The target is a VOC domain-containing protein.

Target sequence: MVKPIPDGYAELTAYLSVADTDEAIAFYSRAFGAKELSRYTAPDGTVPHAQIQIGNTIVMLSDESPATGLPGPKVLGGTPVTLYLFVEDVDATFARATQAGAEEKRPVQVHFFGDRTGQVIDPFGHRWTIASRVEEVSPAEFRRRADAYLRGKS

Starting minibinder sequence: MVTVDIERLSENTLMVTVDLNGKELTGYRDKNGSSLILKYSPDNPKDFDDDDDDYIFAEGMIQYLLTRDR

A model of the two together, with the target as the first chain:
């Protein structure tokens, strides 16, 4: 019996175009503890498909293919997408990401909604917000904080 | 002004859209997966600032709602 949603997959799965999938697998392993699930290397040495596991989610990777319409963020000059990754220790993961080659976009800091987050651009141009929950903010307190921000804008 | 729209796409997947003063963000979360945030400005999709306080605020609203949904 075939499962329509394969074991281990969420309904929404990121599929990232990167300049070099071999280098990307290595980077995501160092930065995020990614584990390789599969990698297809074509005869010409390119990698048109790979899958890695980061935490409880699968991320798919592909070498860029501008001729087929699969450019990555560096080719496009940016990306409107942010991947938001919850981790056990945002400070440790952020440090590993920058040490592995990611560029810091926002330093790690605590935000009003209870998450401690930092943001990086990885060597392939993809944007990641790395986060750890450090405060449980009740609905009533969240509303108070959000209302205070909005009143300060008027 | 601020507007918030919450839509359940399936039993497992939630979508939240926040528009704050024309700065629109949409977040998606599958209950077993990572969140994705899309940044969009109707007037000029390429003119947004990741460090803009309104975008940071809207991102926070999205993540709070996505992780506190029920």
């Amino acid at each position: 019996m075939v499962k329509p949603i394969p074991d281990g997959y969420a309904e929404l799965t990121a599929y990232l175009s990167v300049a070099d999938t071999d280098e990307a697998i290595a980077f995501y392993s160092r930065a995020f503890g990614a584990k390789e699930l599969s990698r297809y290397t074509a005869p010409d040495g390119t990698v048109p498909h790979a899958q890695i596991q980061i935490g409880n989610t699968i991320v798919m990777l592909s070498d860029e293919s501008p001729a087929t319409g699969l450019p990555g963020p560096k080719v496009l000059g940016g990306t409107p997408v942010t991947l938001y990754l919850f981790v056990e220790d945002v400070d440790a993961t952020f440090a590993r990401a920058t040490q592995a080659g990611a560029e810091e976009k926002r330093p790690v800091q605590v935000h009003f909604f209870g998450d401690r987050t930092g943001q990086v651009i990885d060597p392939f141009g993809h944007r990641w917000t790395i986060a750890s929950r450090v405060e449980e903010v009740s609905p009533a307190e969240f509303r108070r904080r959000a209302d205070a921000y909005l009143r300060g804008k008027s | 002004m601020v507007t918030v729209d919450i839509e359940r796409l399936s039993e497992n997947t939630l979508m939240v859209t926040v528009d704050l003063n024309g700065k629109e963000l949409t977040g998606y979360r599958d209950k077993n997966g990572s969140s994705l945030i899309l940044k969009y400005s109707p007037d000029n999709p390429k003119d947004f600032d990741d460090d803009d306080d309104d975008y940071i605020f809207a991102e926070g609203m999205i993540q709070y709602l996505l992780t506190r949904d029920r």

All structures and binding effects described here are computed predictions, and none has been measured in an experiment.

Q: With the starting binder as the template, what does N32->T + F57->M do?

A: Predicted affinity falls, so the template stays. Binder F57, on the helix, rests against target F112, A146, Y149 and L150, whereas methionine reaches only F112 and Y149. Loop position 32 merely grazes the target either way. The lost aromatic packing is the likelier cause, though it is not tested alone.

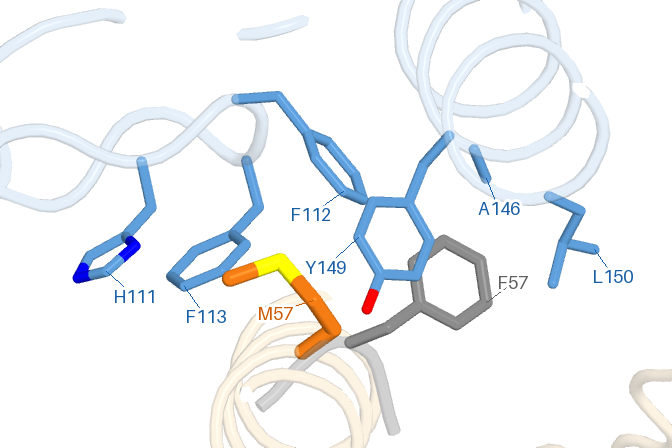
Binder F57->M, with the old side chain gray, the new one orange, and target residues including F112, A146, Y149 and L150 blue. Only one of the repeated predictions is pictured each time, with dashes for its possible hydrogen bonds; the discussion ignores those that don't recur across predictions.

Q: How does D30->Y + L38->Q + Y64->F fare?

A: It comes out far behind in the prediction and is dropped. In the template, binder D30 hydrogen-bonds to the backbone of target E11, and binder Y64 to that of target V137 and S138. Phenylalanine lacks the hydroxyl for those bonds, but the candidate cannot be placed reliably on the target, so no single replacement can be blamed.

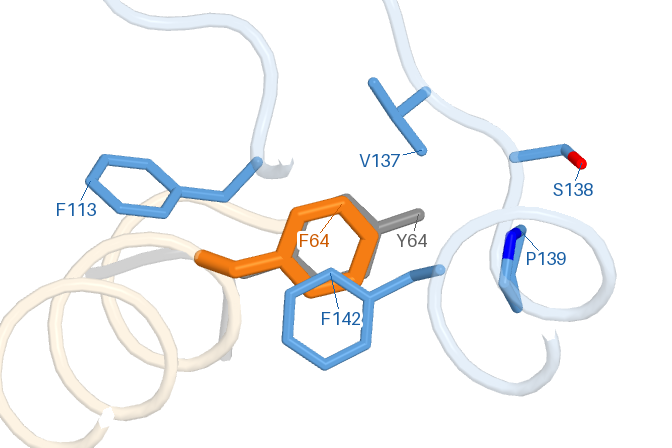
Binder Y64->F beside target V137, S138, P139 and F142.

Q: What follows from T67->G?

A: It is predicted to be tolerated, with no real gain, and the template keeps threonine. Glycine gives up contact with target F86 and a hydrogen bond to target R133, which suggests that this side chain near the helix end contributes little.

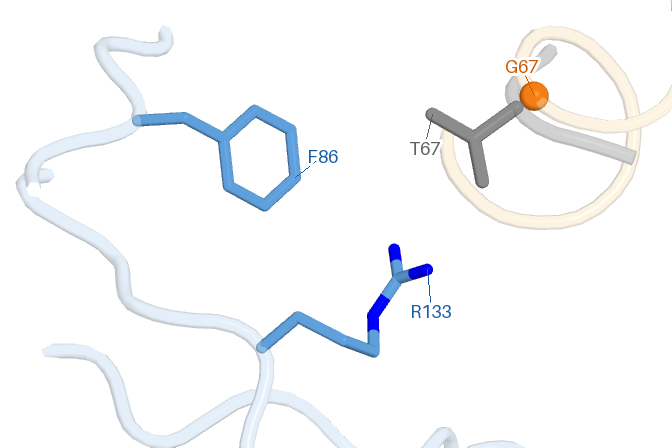
Binder T67->G near target F86 and R133.

Q: What about T13->W?

A: The candidate is predicted to bind worse. On the binder's second strand, a hydrogen bond to target E11 gives way to contact with target L12, and binder T67 leaves target F86. The large indole may fit this site poorly.

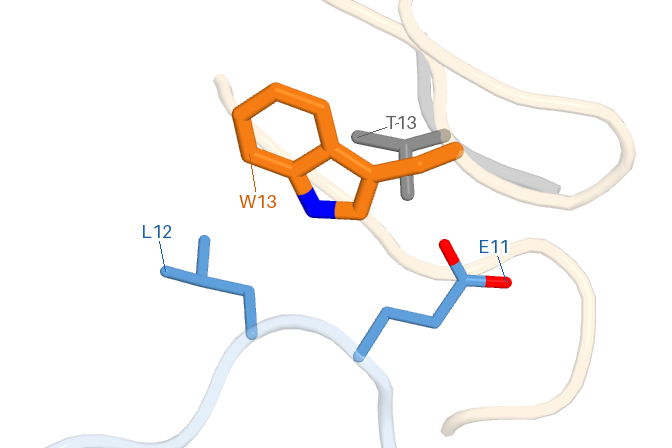
Binder T13->W with target E11 and L12.

Q: How does E59->M + Q63->H + R68->K compare with the template?

A: These helix replacements are together computed to be unfavorable. Methionine still lies against target Y84 but cannot keep glutamate's salt bridge to target R106, and the hydrogen bond to target T129 goes too. Lysine loses arginine's bond to the target V137 backbone. These polar losses plausibly outweigh histidine's added contact with target F86.

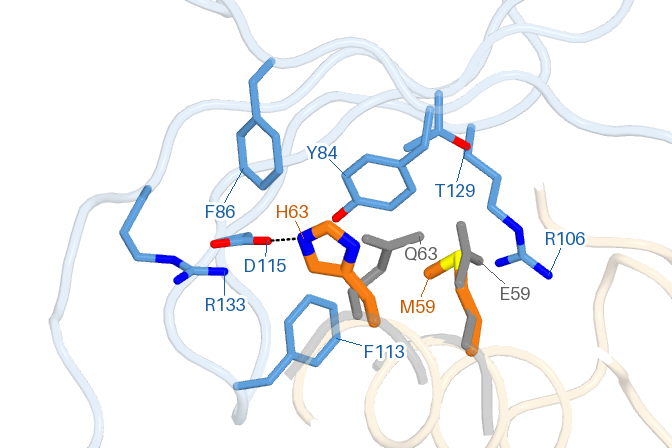
Binder E59->M + Q63->H among target Y84, F86, R106 and T129.

Q: What happens with D30->E + S35->L + L36->I?

A: Predicted affinity rises, and this candidate becomes the template. The binder shifts, and its fourth strand pairs differently with the target: position 36 takes over from 35 the backbone bond to target Y84, while binder I37 and K39 give up theirs to target T82 and P80.

Binder L35 now nestles against target T57, L83 and L85, binder I36 meets target Y84 and F86, and binder S34 gains bonds to target N56. Binder E30 keeps the bond to the target E11 backbone. Covering a largely hydrophobic patch with leucine is a plausible source of the gain, but the three replacements are not separated.

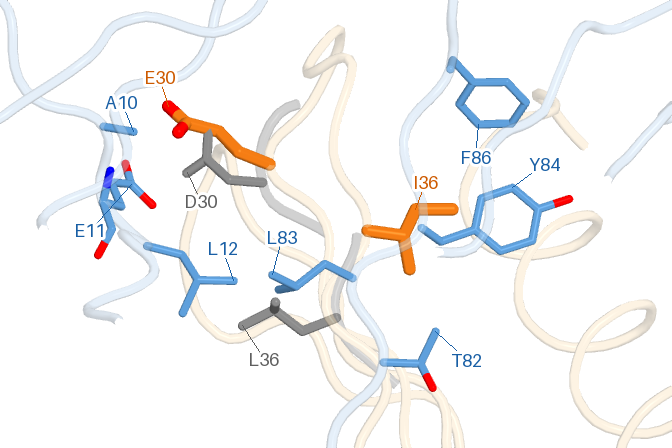
Binder D30->E + L36->I with target A10, E11, L12, L83, Y84 and F86.

Q: What is the effect of S34->N?

A: It comes out ahead in the prediction and is carried forward. In this binder loop, asparagine keeps the backbone pairing with target F86 and trades a side-chain hydrogen bond to target N56 for closer packing there. The larger amide may fill the space better. Contacts also rearrange farther away, including a new salt bridge from binder D51 to target K105.

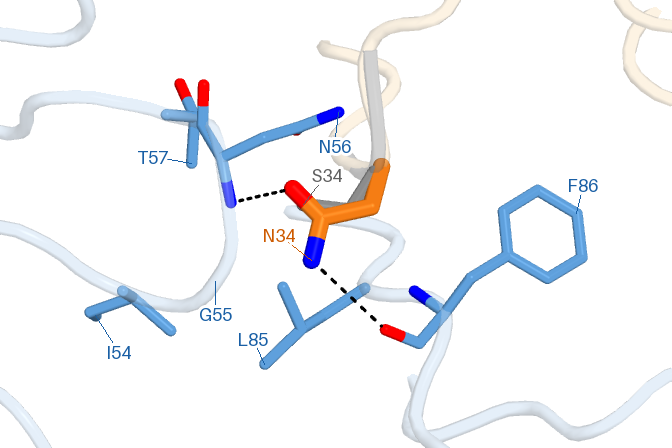
Binder S34->N near target N56, T57 and F86.

Q: Where does T13->V + G33->S stand?

A: The pair is predicted to be advantageous and joins the template. Binder V13 lies against target E11 in place of threonine's hydrogen bond, while binder S33 only brushes target N56 and T57. Tryptophan loses that same bond and fares worse, so compact shape may matter more than polarity at 13. Serine could also contribute by restraining the loop.

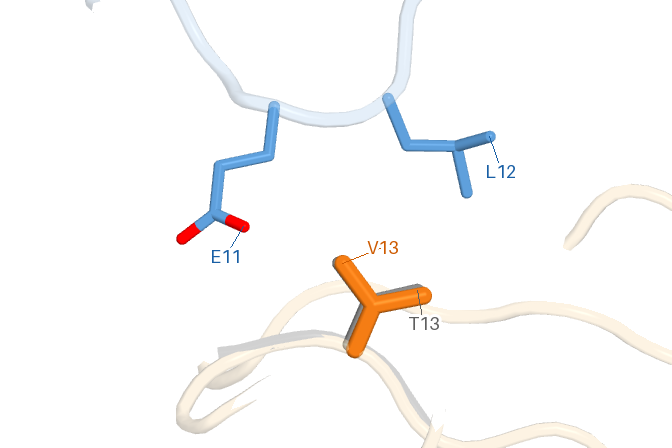
Binder T13->V beside target E11 and L12.

Q: What does D51->Y + F57->M do?

A: Predicted affinity falls. Tyrosine removes the binder loop's salt bridges from position 51 to target K105 and R106, and neighbouring binder D50 loses target R127. Methionine again fails to reach target L150. Both lost charge pairing and thinner packing could contribute.

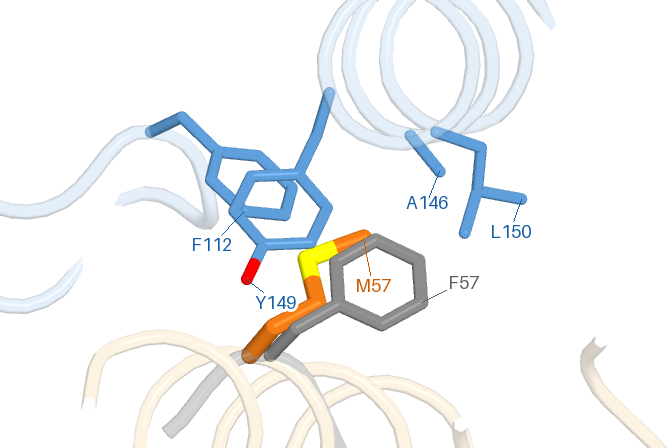
Binder F57->M against target F112, A146, Y149 and L150.

Q: How does E30->Y fare by itself?

A: It is predicted to be damaging. Tyrosine still touches target A10 and E11, but glutamate's hydrogen bonds to the backbone of target E11 and L12 disappear. A carboxylate is a good acceptor for backbone amides, and that seems worth more than relief from the nearby negative charge of target E11.

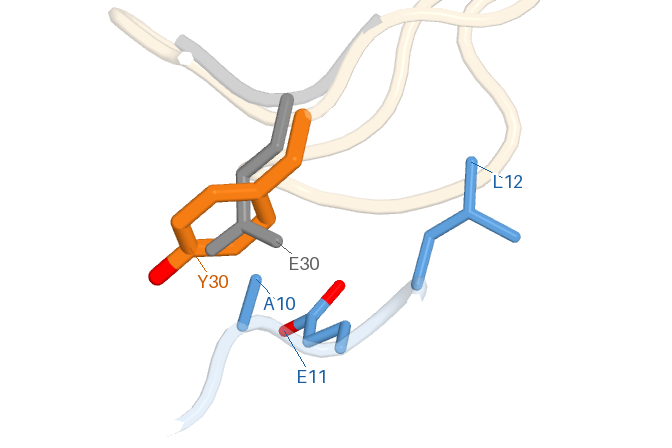
Binder E30->Y with target A10, E11 and L12.

Q: What comes of L38->I + I56->E + L65->Y?

A: The candidate comes out behind in the prediction. Binder E56 gains a salt bridge to target R106, but binder D51 loses its own, so the arginine only changes partners. Binder I38 keeps its backbone bond to target T82 while losing side-chain contact there. New contact between binder Y65 and target F142 does not rescue the combination.

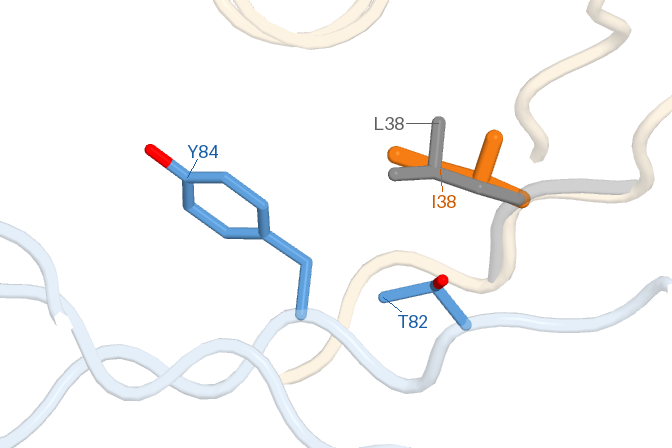
Binder L38->I beside target T82 and Y84.

Q: What if E30->D + S33->G restores two starting residues?

A: This is computed to be unfavorable. Both positions keep essentially the same contacts, and binder N34 even gains hydrogen bonds, so the contacts do not explain the result. It does suggest that binder E30, S33 or both are useful in this template.

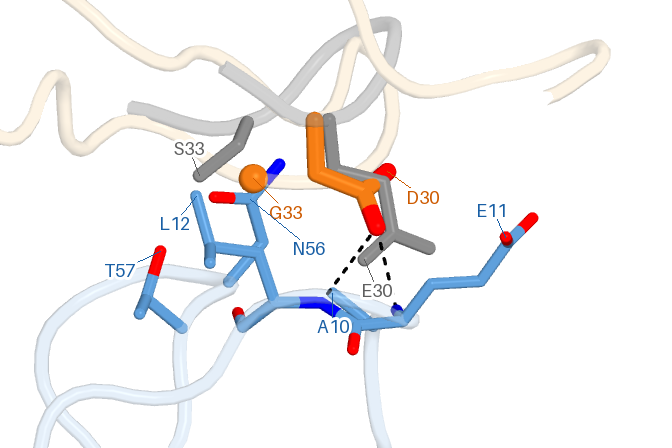
Binder E30->D + S33->G near target A10, E11, L12, N56 and T57.

Q: How does N34->K + L38->I + D69->Y compare?

A: It is predicted to bind worse. Lysine loses asparagine's hydrogen bond to the target N56 backbone, and isoleucine again loses packing with target T82. Binder position 69 makes no lasting contact either way, while binder D50 parts from target R127. Any of these losses may matter.

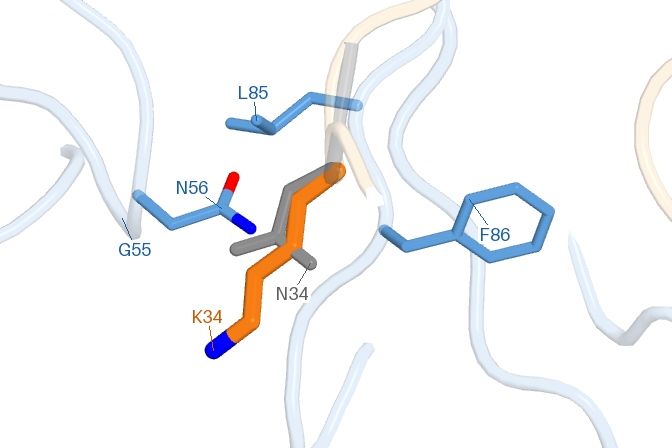
Binder N34->K with target G55, N56, L85 and F86.

Q: What is the result of S10->H + Q63->T?

A: Predicted affinity is about unchanged, and the template stays. Binder H10 preserves the hydrogen bond to target E11 and adds packing. The shorter binder T63 retains target Y84 but no longer reaches target F113 or R133. The effects may cancel, or both may be small.

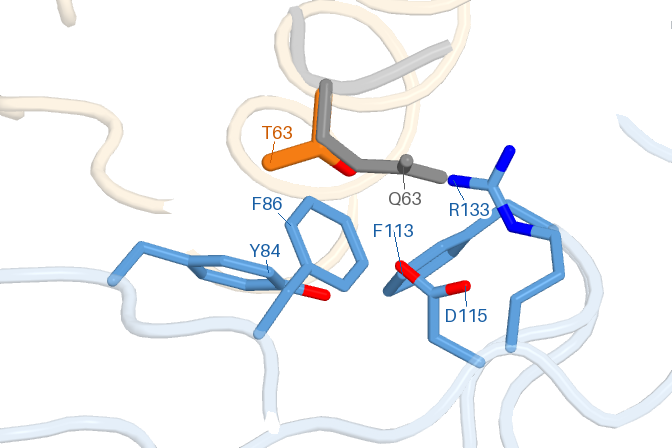
Binder Q63->T among target Y84, F113 and R133.

Q: What does I56->E do alone?

A: It is computed to be unfavorable, despite a new salt bridge to target R106 and a hydrogen bond to target H111. Isoleucine's packing against R106 is lost, as is that of binder D51. With binder D51 and E59 already pairing with this arginine, another carboxylate may not repay the cost of shedding its water.

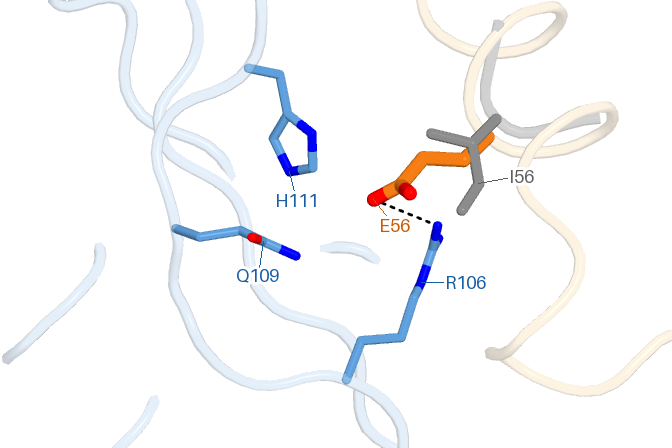
Binder I56->E near target R106, Q109 and H111.

Q: What happens with F57->I + Q63->R?

A: The pair is predicted to be damaging. Binder R63 gains a salt bridge to target D115 but drops the bond to target R133. Isoleucine misses target A146 and L150, and binder D53 and D54 lose their backbone bonds to target Y149. As with methionine, giving up the ring at 57 is a likely cost.

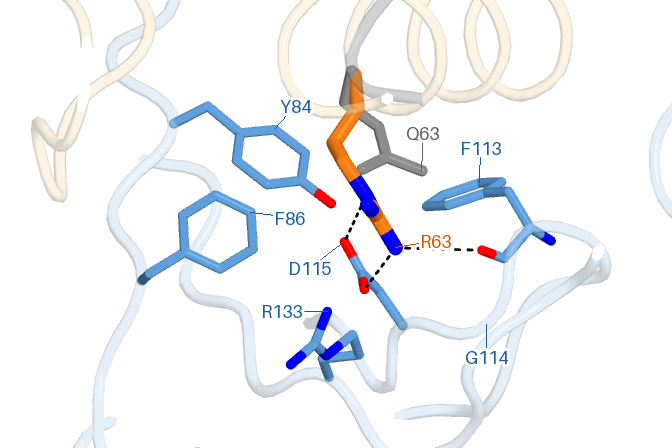
Binder Q63->R with target Y84, F86, F113, D115 and R133.

Q: How does L38->N + D54->S fare?

A: It comes out behind in the prediction. Binder N38 maintains the strand pairing but loses leucine's packing against target T82 and Y84. Binder S54 loses aspartate's hydrogen bonds to target Y149 and its salt bridge to target K153. Either replacement could account for the decline.

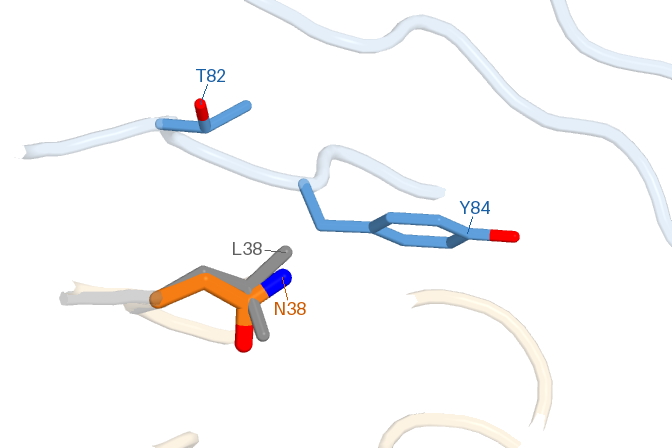
Binder L38->N beside target T82 and Y84.

The best design overall carries T13->V + D30->E + G33->S + S34->N + S35->L + L36->I. It has a confidently modelled interface and is predicted to bind far better than the start.

Final sequence: MVTVDIERLSENVLMVTVDLNGKELTGYREKNSNLIILKYSPDNPKDFDDDDDDYIFAEGMIQYLLTRDR

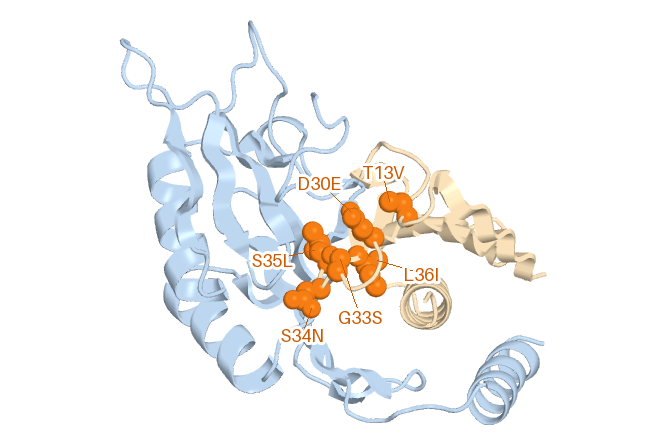
The final complex, with the target pale blue, the binder pale orange, and side chains that differ from the start as orange spheres.

Against this target, the predictions favor a binder strand and adjoining loop that pair through the backbone with target P80, T82, Y84 and F86. Along that stretch they favor asparagine at 34 against target N56, leucine at 35 over target L83 and L85, isoleucine at 36, and leucine at 38 against target T82 and Y84. Near target E11 and L12, they favor a carboxylate at binder position 30 and a compact residue at 13, together with serine at 33.

On the binder's helix and preceding loop, the favored pattern is acidic residues at 50, 51, 54 and 59 facing target K105, R106, R127 and K153, with nonpolar isoleucine at 56. Binder F57 spans target F112, A146, Y149 and L150, and binder Y64 offers a ring to target F142 and a hydroxyl to the nearby backbone. Binder position 67 appears more forgiving.

Single replacements argue against tryptophan at 13, tyrosine at 30 and an extra acid at 56. Combined replacements argue, less decisively, against removing the ring at 57, the leucine at 38 or the established salt bridges. A new contact is not enough to raise predicted affinity, especially when it displaces an existing one.